The starting design was a nanobody modelled against lipoate–protein ligase, with its CDR loops and part of its framework lying across the target's strands and reaching a neighbouring helix.

Target sequence: MHGEYKVPGGKLVVADLRVHNGLLTDVRISGDFFLEPPEALDAINHALSGLPAEADEAQLSEAVARALPADAELFGFSPDAVAVVVRRALA

Starting design: EVQLVESGGGLVQPGRSLTLSCAASGFSVSDYNVGWYRQAPGKQRELVAAIIVDDTTDADSVKGRFTISRDNAKNSIYLQMNSLRPEDTALYYCAAKESRGVYVLYWGQGTQVTVSS

A model of the two together, with the target as the first chain:
């Protein structure tokens, strides 16, 4: 499953994922952005895996924000943008 | 062969300005997401400014003092650093990331900026 979102005033965010037994699996976020440290991307992907496929944007965004290291810096995207792109991949 | 070569670093007094240059070869800077990173002794590397597609951004740590630009005809990237402070002392790296890539693909060797009285 694949979704793309061009963030208003921001950049392209892409989600590739699967759904198994109603849960998100194999979540991979990518796009035209910078994330520092880049290892924080694994935290985002793991936080989304195992969430219900019916989770709304607020639930998805909160899970991403909670998983990010306190010193993480996002350039060109946000936890909200990740939530939107995940919902688009599921549509 | 891909190369990024930084230049323009040096010793500068606080409050002064400095321009860094990064000459790219082996790829077109217009096709990549590009940025400037810095690493001070004992600190983690940090992104200070980037061009993502056609838009620029800077990090909060340099808020409004650093401006990244690109000259596609010269295949070069620049960092204008204004109002320099001692905490800006670092090794500065030019970097390029592929569209939709996860990690920086190409790094320069770095140019030292030292801000000291």
């Amino acid at each position: 499953m694949h979704g793309e979102y061009k963030v208003p005033g921001g950049k392209l965010v892409v989600a590739d994922l699967r759904v198994h037994n109603g849960l998100l699996t194999d979540v991979r976020i990518s796009g035209d952005f910078f994330l520092e440290p880049p290892e924080a991307l694994d935290a985002i992907n793991h936080a989304l895996s195992g969430l219900p496929a019916e989770a709304d944007e607020a639930q998805l965004s909160e899970a991403v924000a909670r998983a990010l290291p306190a010193d993480a810096e996002l350039f060109g995207f946000s936890p909200d943008a990740v939530a939107v792109v995940v919902r688009r991949a599921l549509a | 062969e891909v190369q990024l070569v930084e230049s323009g670093g040096g010793l500068v007094q606080p409050g002064r300005s400095l321009t860094l240059s990064c000459a790219a070869s082996g790829f077109s800077v217009s096709d990549y997401n590009v940025g400037w990173y810095r690493q001070a002794p004992g600190k983690q590397r940090e992104l200070v400014a980037a061009i993502i597609v056609d838009d620029t951004t800077d990090a909060d740590s340099v808020k409004g003092r650093f401006t990244i630009s690109r000259d596609n005809a010269k295949n070069s990237i620049y960092l204008q650093m204004n109002s320099l402070r001692p905490e800006d002392t670092a090794l500065y790296y030019c970097a390029a990331k592929e569209s939709r890539g996860v990690y920086v693909l190409y790094w320069g060797q770095g140019t030292q900026v030292t801000v000291s009285s």

Numbering is sequential along each chain and follows no antibody scheme. Binder N33, Y37, L47, A50, I52 and K97 gathered around target F34, while binder L47, I52, T57 and A59 met target F75. Binder N33 and S99 hydrogen-bonded to target D32, and binder D55 formed a salt bridge with target K11. All structures and binding effects here were computed, not measured.

## Candidate 1

The variant with D to W at position 58 and G to L at position 101 was expected to bind less tightly than the starting design. Binder D58 in CDR2 had only grazed target F75, as binder G101 in CDR3 had target G31. The variant gave no reliable pose. The added bulk may have been hard to accommodate, but neither change could be blamed individually.

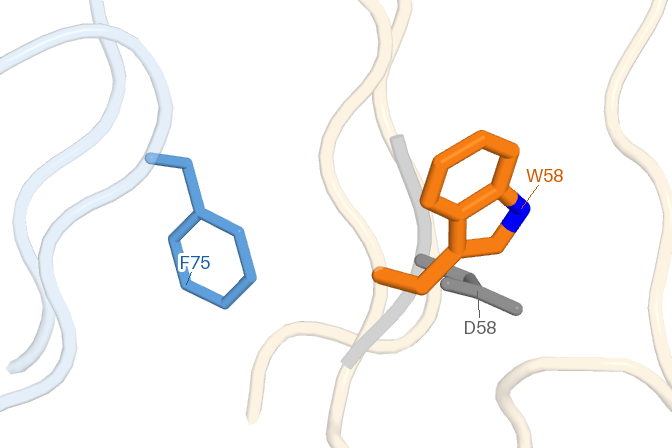
D to W at position 58 near target F75, overlaid on the earlier pose, with the old side chain gray, the new one orange and the target blue. These views use one predicted model apiece and draw its polar contacts as dashes; some don't hold up in repeat predictions, and the text doesn't count them.

## Candidate 2

Relative to the starting design, R to S at position 100 with V to E at position 104 weakened the predicted association. In CDR3, R100 had formed a salt bridge with target E4, rested against target L12 and hydrogen-bonded through its backbone to target D32. Binder V104 had made no consistent contact. The variant could not be placed with confidence. Serine may have been too short to reach arginine's partners, though the new glutamate could also have mattered.

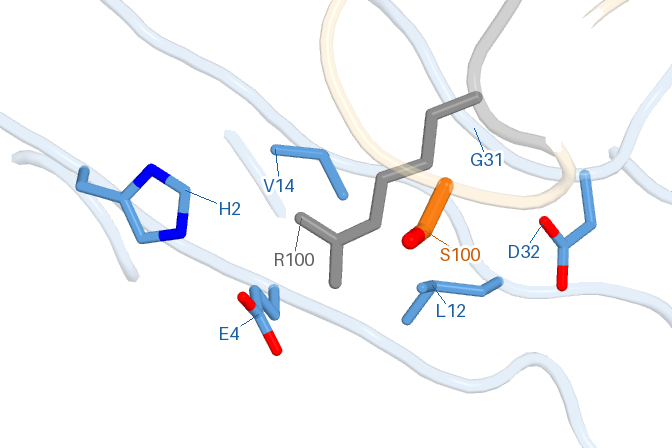
R to S at position 100, with target H2, E4, L12, V14, G31 and D32.

## Candidate 3

V to L at position 102 gave a better predicted binder. This CDR3 valine had touched target L41. Leucine kept that contact and also reached P38 in the target helix, while binder R100 gained contact with target G31. The slightly longer nonpolar side chain probably covered this hydrophobic patch more fully. The variant became the best design so far.

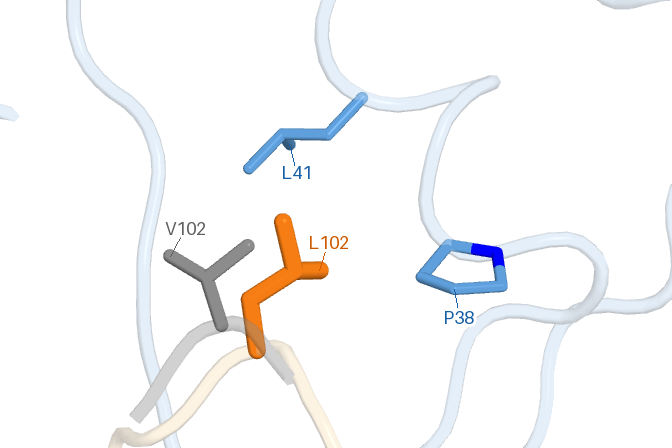
V to L at position 102, with target P38 and L41.

## Candidate 4

Assessed against the target, V to Y at position 34 with K to W at position 97 showed a large loss in predicted affinity from the best design so far. Binder V34 in CDR1 had scarcely met target F34, whereas binder K97 in CDR3 had lain against that ring and hydrogen-bonded to the backbone of target F33. No dependable pose emerged. Tryptophan probably could not mimic lysine's slender chain and charged tip, but either new ring might have caused crowding.

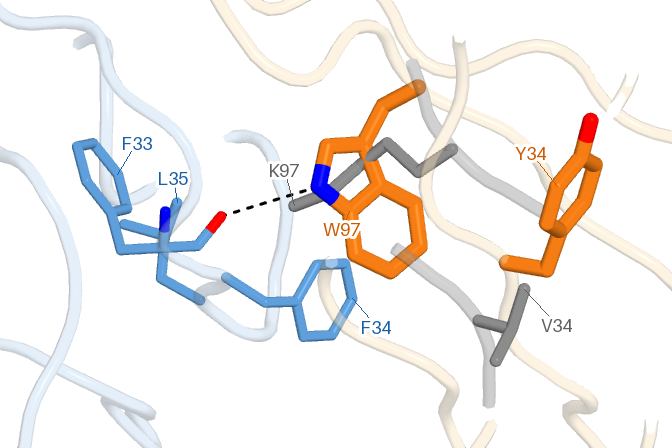
K to W at position 97 and V to Y at position 34, with target F33, F34 and L35.

## Candidate 5

The variant with R to M at position 100 was expected to bind more tightly than the best design so far. Methionine retained arginine's contacts with target L12 and G31 and the backbone hydrogen bond to target D32, and added target V14 and S30. Binder D55 lost its packing against target K11. A flexible, uncharged chain apparently suited this largely nonpolar strand surface. The change was carried forward.

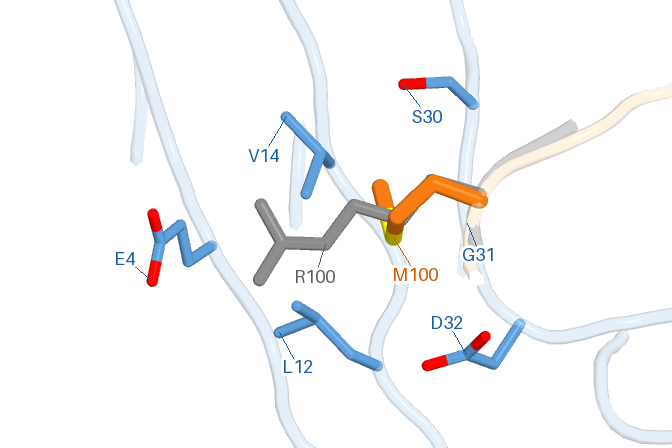
R to M at position 100, with target E4, L12, V14, S30, G31 and D32.

## Candidate 6

Relative to the best design so far, Y to P at position 103 greatly weakened the modelled association. The CDR3 tyrosine had rested on target P38, and aromatic rings often pair well with proline. The variant's placement was uncertain, but losing the aromatic ring and constraining the loop's backbone were both plausible costs.

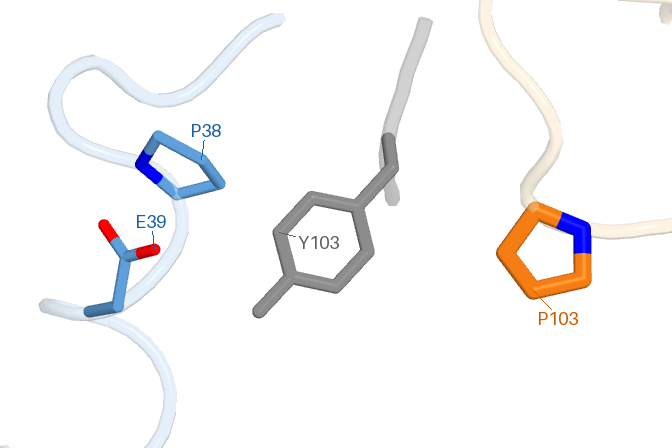
Y to P at position 103, overlaid on the earlier pose, with target P38 and E39.

## Candidate 7

A to P at position 59 gave a worse predicted binder than the best design so far. Both residues touched target F75 from CDR2, so the contacts did not explain the result. Proline may have strained the local backbone.

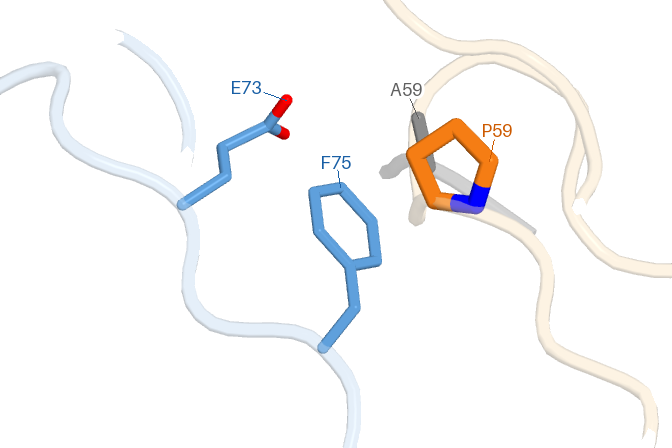
A to P at position 59, with target E73 and F75.

## Candidate 8

Assessed against the target, N to F at position 33 showed a loss in computed affinity. The CDR1 asparagine had hydrogen-bonded to target D32 and touched target F34. Phenylalanine touched both but could offer the carboxylate no hydrogen bond, a likely penalty. Binder Y37 also lost contact with target F34, and binder V53 with target D32.

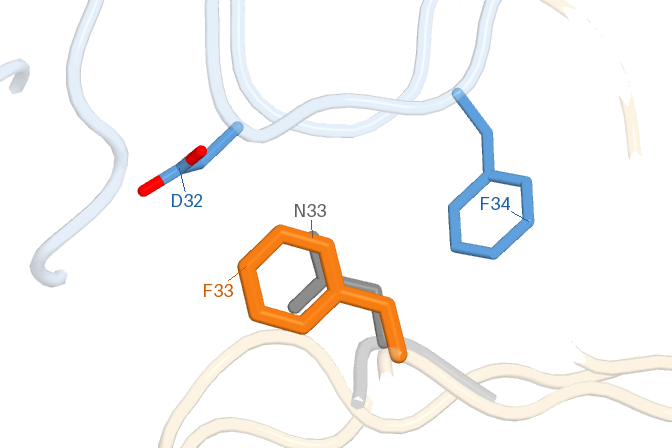
N to F at position 33, with target D32 and F34.

## Candidate 9

The variant with L to F at position 102 was expected to bind far less tightly than the best design so far. Leucine had fitted against target P38 and L41, whereas phenylalanine yielded no trustworthy pose. Its broad, rigid ring may have been too much for the space beside the helix.

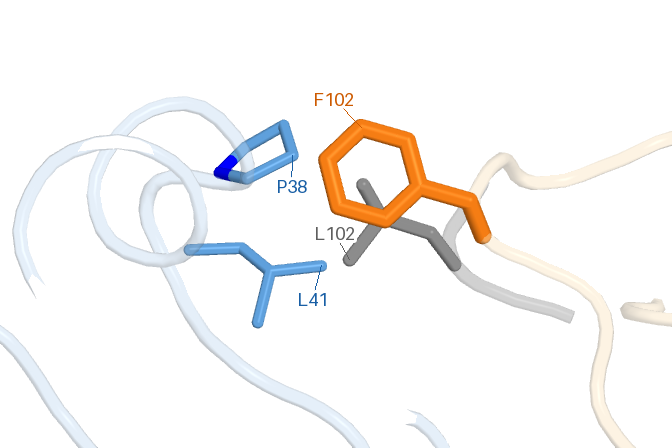
L to F at position 102, with target P38 and L41.

## Candidate 10

Relative to the best design so far, Y to W at position 103 greatly weakened the predicted association. Tryptophan kept tyrosine's contact with target P38 and added target E39, and binder D55 again packed against target K11. These added contacts left the loss unexplained, although the site may have preferred tyrosine's particular shape.

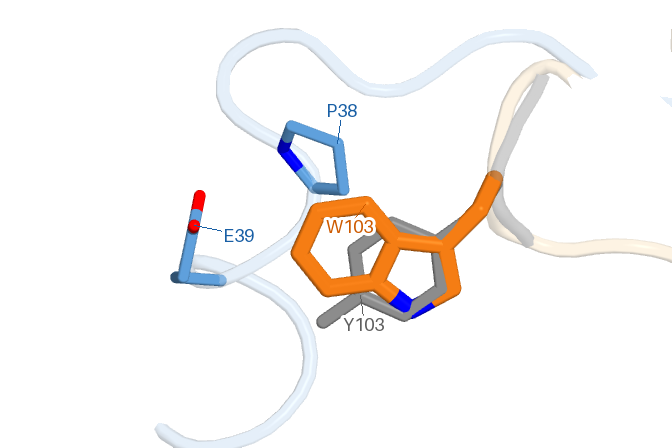
Y to W at position 103, with target P38 and E39.

## Candidate 11

G to F at position 101 gave a worse predicted binder. The CDR3 glycine had brushed target G31 and F33, and phenylalanine merely brushed target G31, so its ring found little to bury itself against. The loop may have needed glycine's small size or backbone freedom, which would also fit the result with leucine in candidate 1.

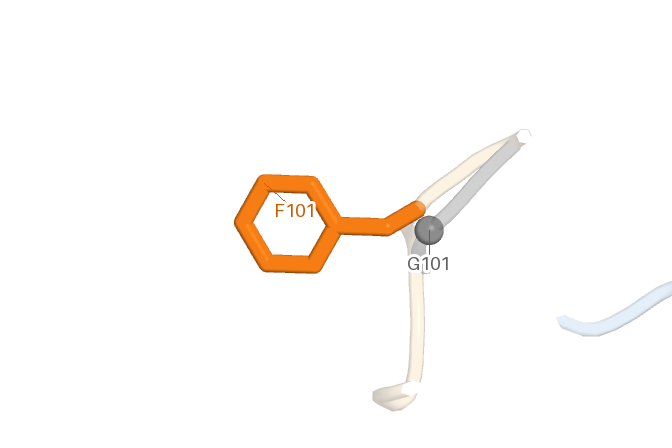
G to F at position 101, with no target residue near enough to be drawn.

## Candidate 12

Assessed against the target, V to L at position 34 with T to F at position 57 showed a gain in predicted affinity. Binder position 34 only skimmed target F34 before and after. In CDR2, threonine had met target F75, while phenylalanine also reached target K11 and G76. Binder V53 shifted its contact from target D32 to K11, and binder Y37 lost target F34. Broader aromatic packing was a plausible cause, but the changes were not tested separately. Both were carried forward.

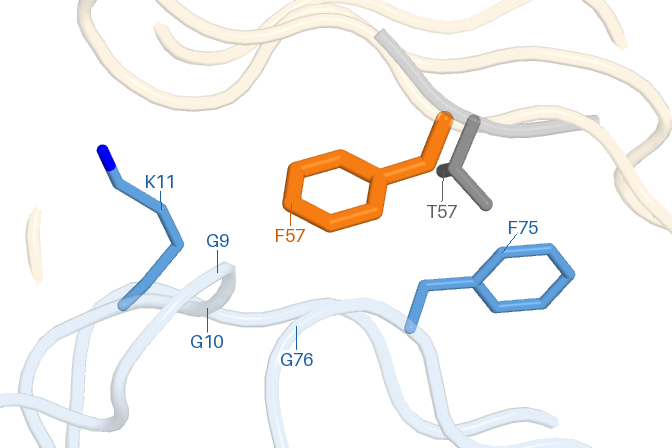
T to F at position 57, with target G9, G10, K11, F75 and G76.

## Candidate 13

The variant with L to M at position 102 was expected to bind less tightly than the best design so far. Both side chains met target P38 and L41, so the contacts offered no explanation. Branched leucine may have fitted more snugly than the more mobile methionine.

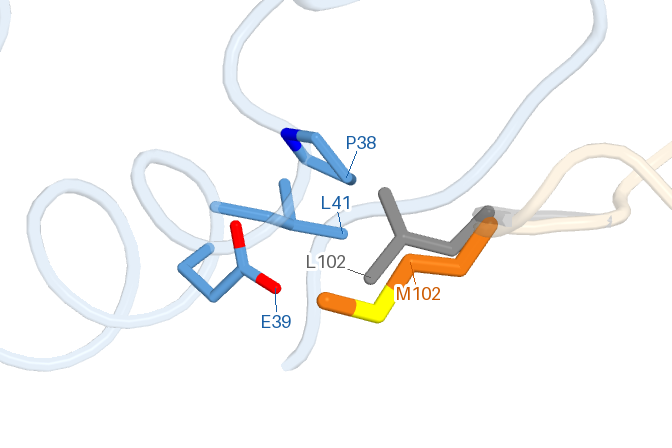
L to M at position 102, with target P38, E39 and L41.

## Candidate 14

Relative to the best design so far, V to E at position 53 strengthened the modelled association. The CDR2 valine had simply leaned on target K11, and glutamate formed a salt bridge with it. That attraction apparently outweighed the like charge of nearby target D32, as well as binder M100 losing its contact with target V14 and its backbone hydrogen bond to target D32. The change was kept.

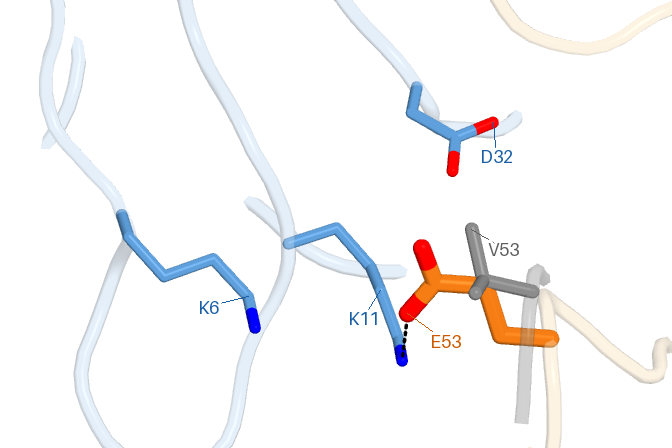
V to E at position 53, with target K6, K11 and D32.

## Candidate 15

F to L at position 57 gave a far worse predicted binder than the best design so far. Leucine held target F75 but no longer reached target K11 or G76. Binder A50 and I52 lost target F75 as binder A59 gained it, and binder M100 recovered target V14 and its hydrogen bond to target D32. The result suggested that this site needed the reach and flat face of a ring beyond simple hydrophobicity.

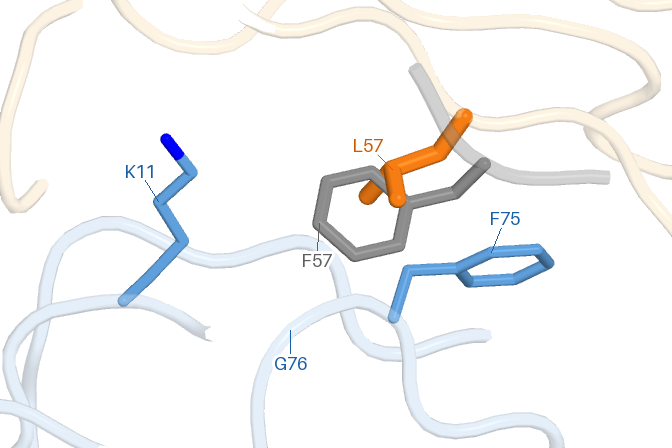
F to L at position 57, with target K11, F75 and G76.

## Candidate 16

Assessed against the target, D to K at position 58 with Y to T at position 103 showed a loss in computed affinity. Binder position 58 still only grazed target F75, threonine still touched target P38, and binder M100 regained its backbone hydrogen bond to target D32. Threonine may have covered the proline less well, but its effect could not be separated from the charge reversal.

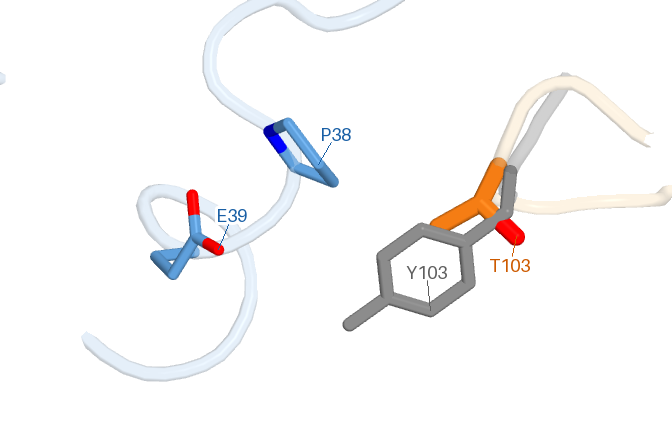
Y to T at position 103, with target P38 and E39.

## The resulting design

Candidate 14 was the best overall and was predicted to bind far better than the start. It carried V to L at position 34, V to E at position 53, T to F at position 57, R to M at position 100 and V to L at position 102.

Final sequence: EVQLVESGGGLVQPGRSLTLSCAASGFSVSDYNLGWYRQAPGKQRELVAAIIEDDTFDADSVKGRFTISRDNAKNSIYLQMNSLRPEDTALYYCAAKESMGLYVLYWGQGTQVTVSS

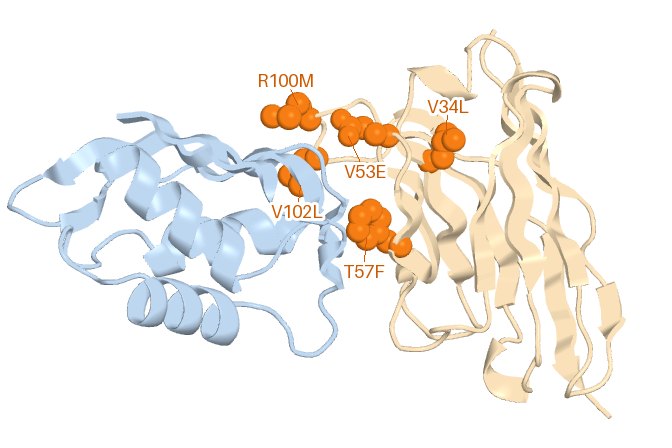
The whole final complex, with the target pale blue, the binder pale orange and side chains that differ from the start as orange spheres.

The predictions favored a binder that covered target F34 and F75 with nonpolar L47, A50 and I52, and placed an aromatic F57 across target K11, F75 and G76. In CDR3 they favored methionine at 100 against target L12, glycine at 101, leucine at 102 against target P38 and L41, and tyrosine at 103 on target P38. The preferred design also matched the polar groups: acidic binder E53 and D55 paired with target K11, binder N33 and S99 with target D32, and binder K97 with the backbone of target F33.

The predictions disfavored proline at binder positions 59 and 103, phenylalanine at 33, 101 and 102, methionine at 102, tryptophan at 103 and leucine at 57, along with the joint introduction of aromatic residues at 34 and 97. Extra bulk or extra contacts appeared to help only where shape and chemistry matched the local target surface.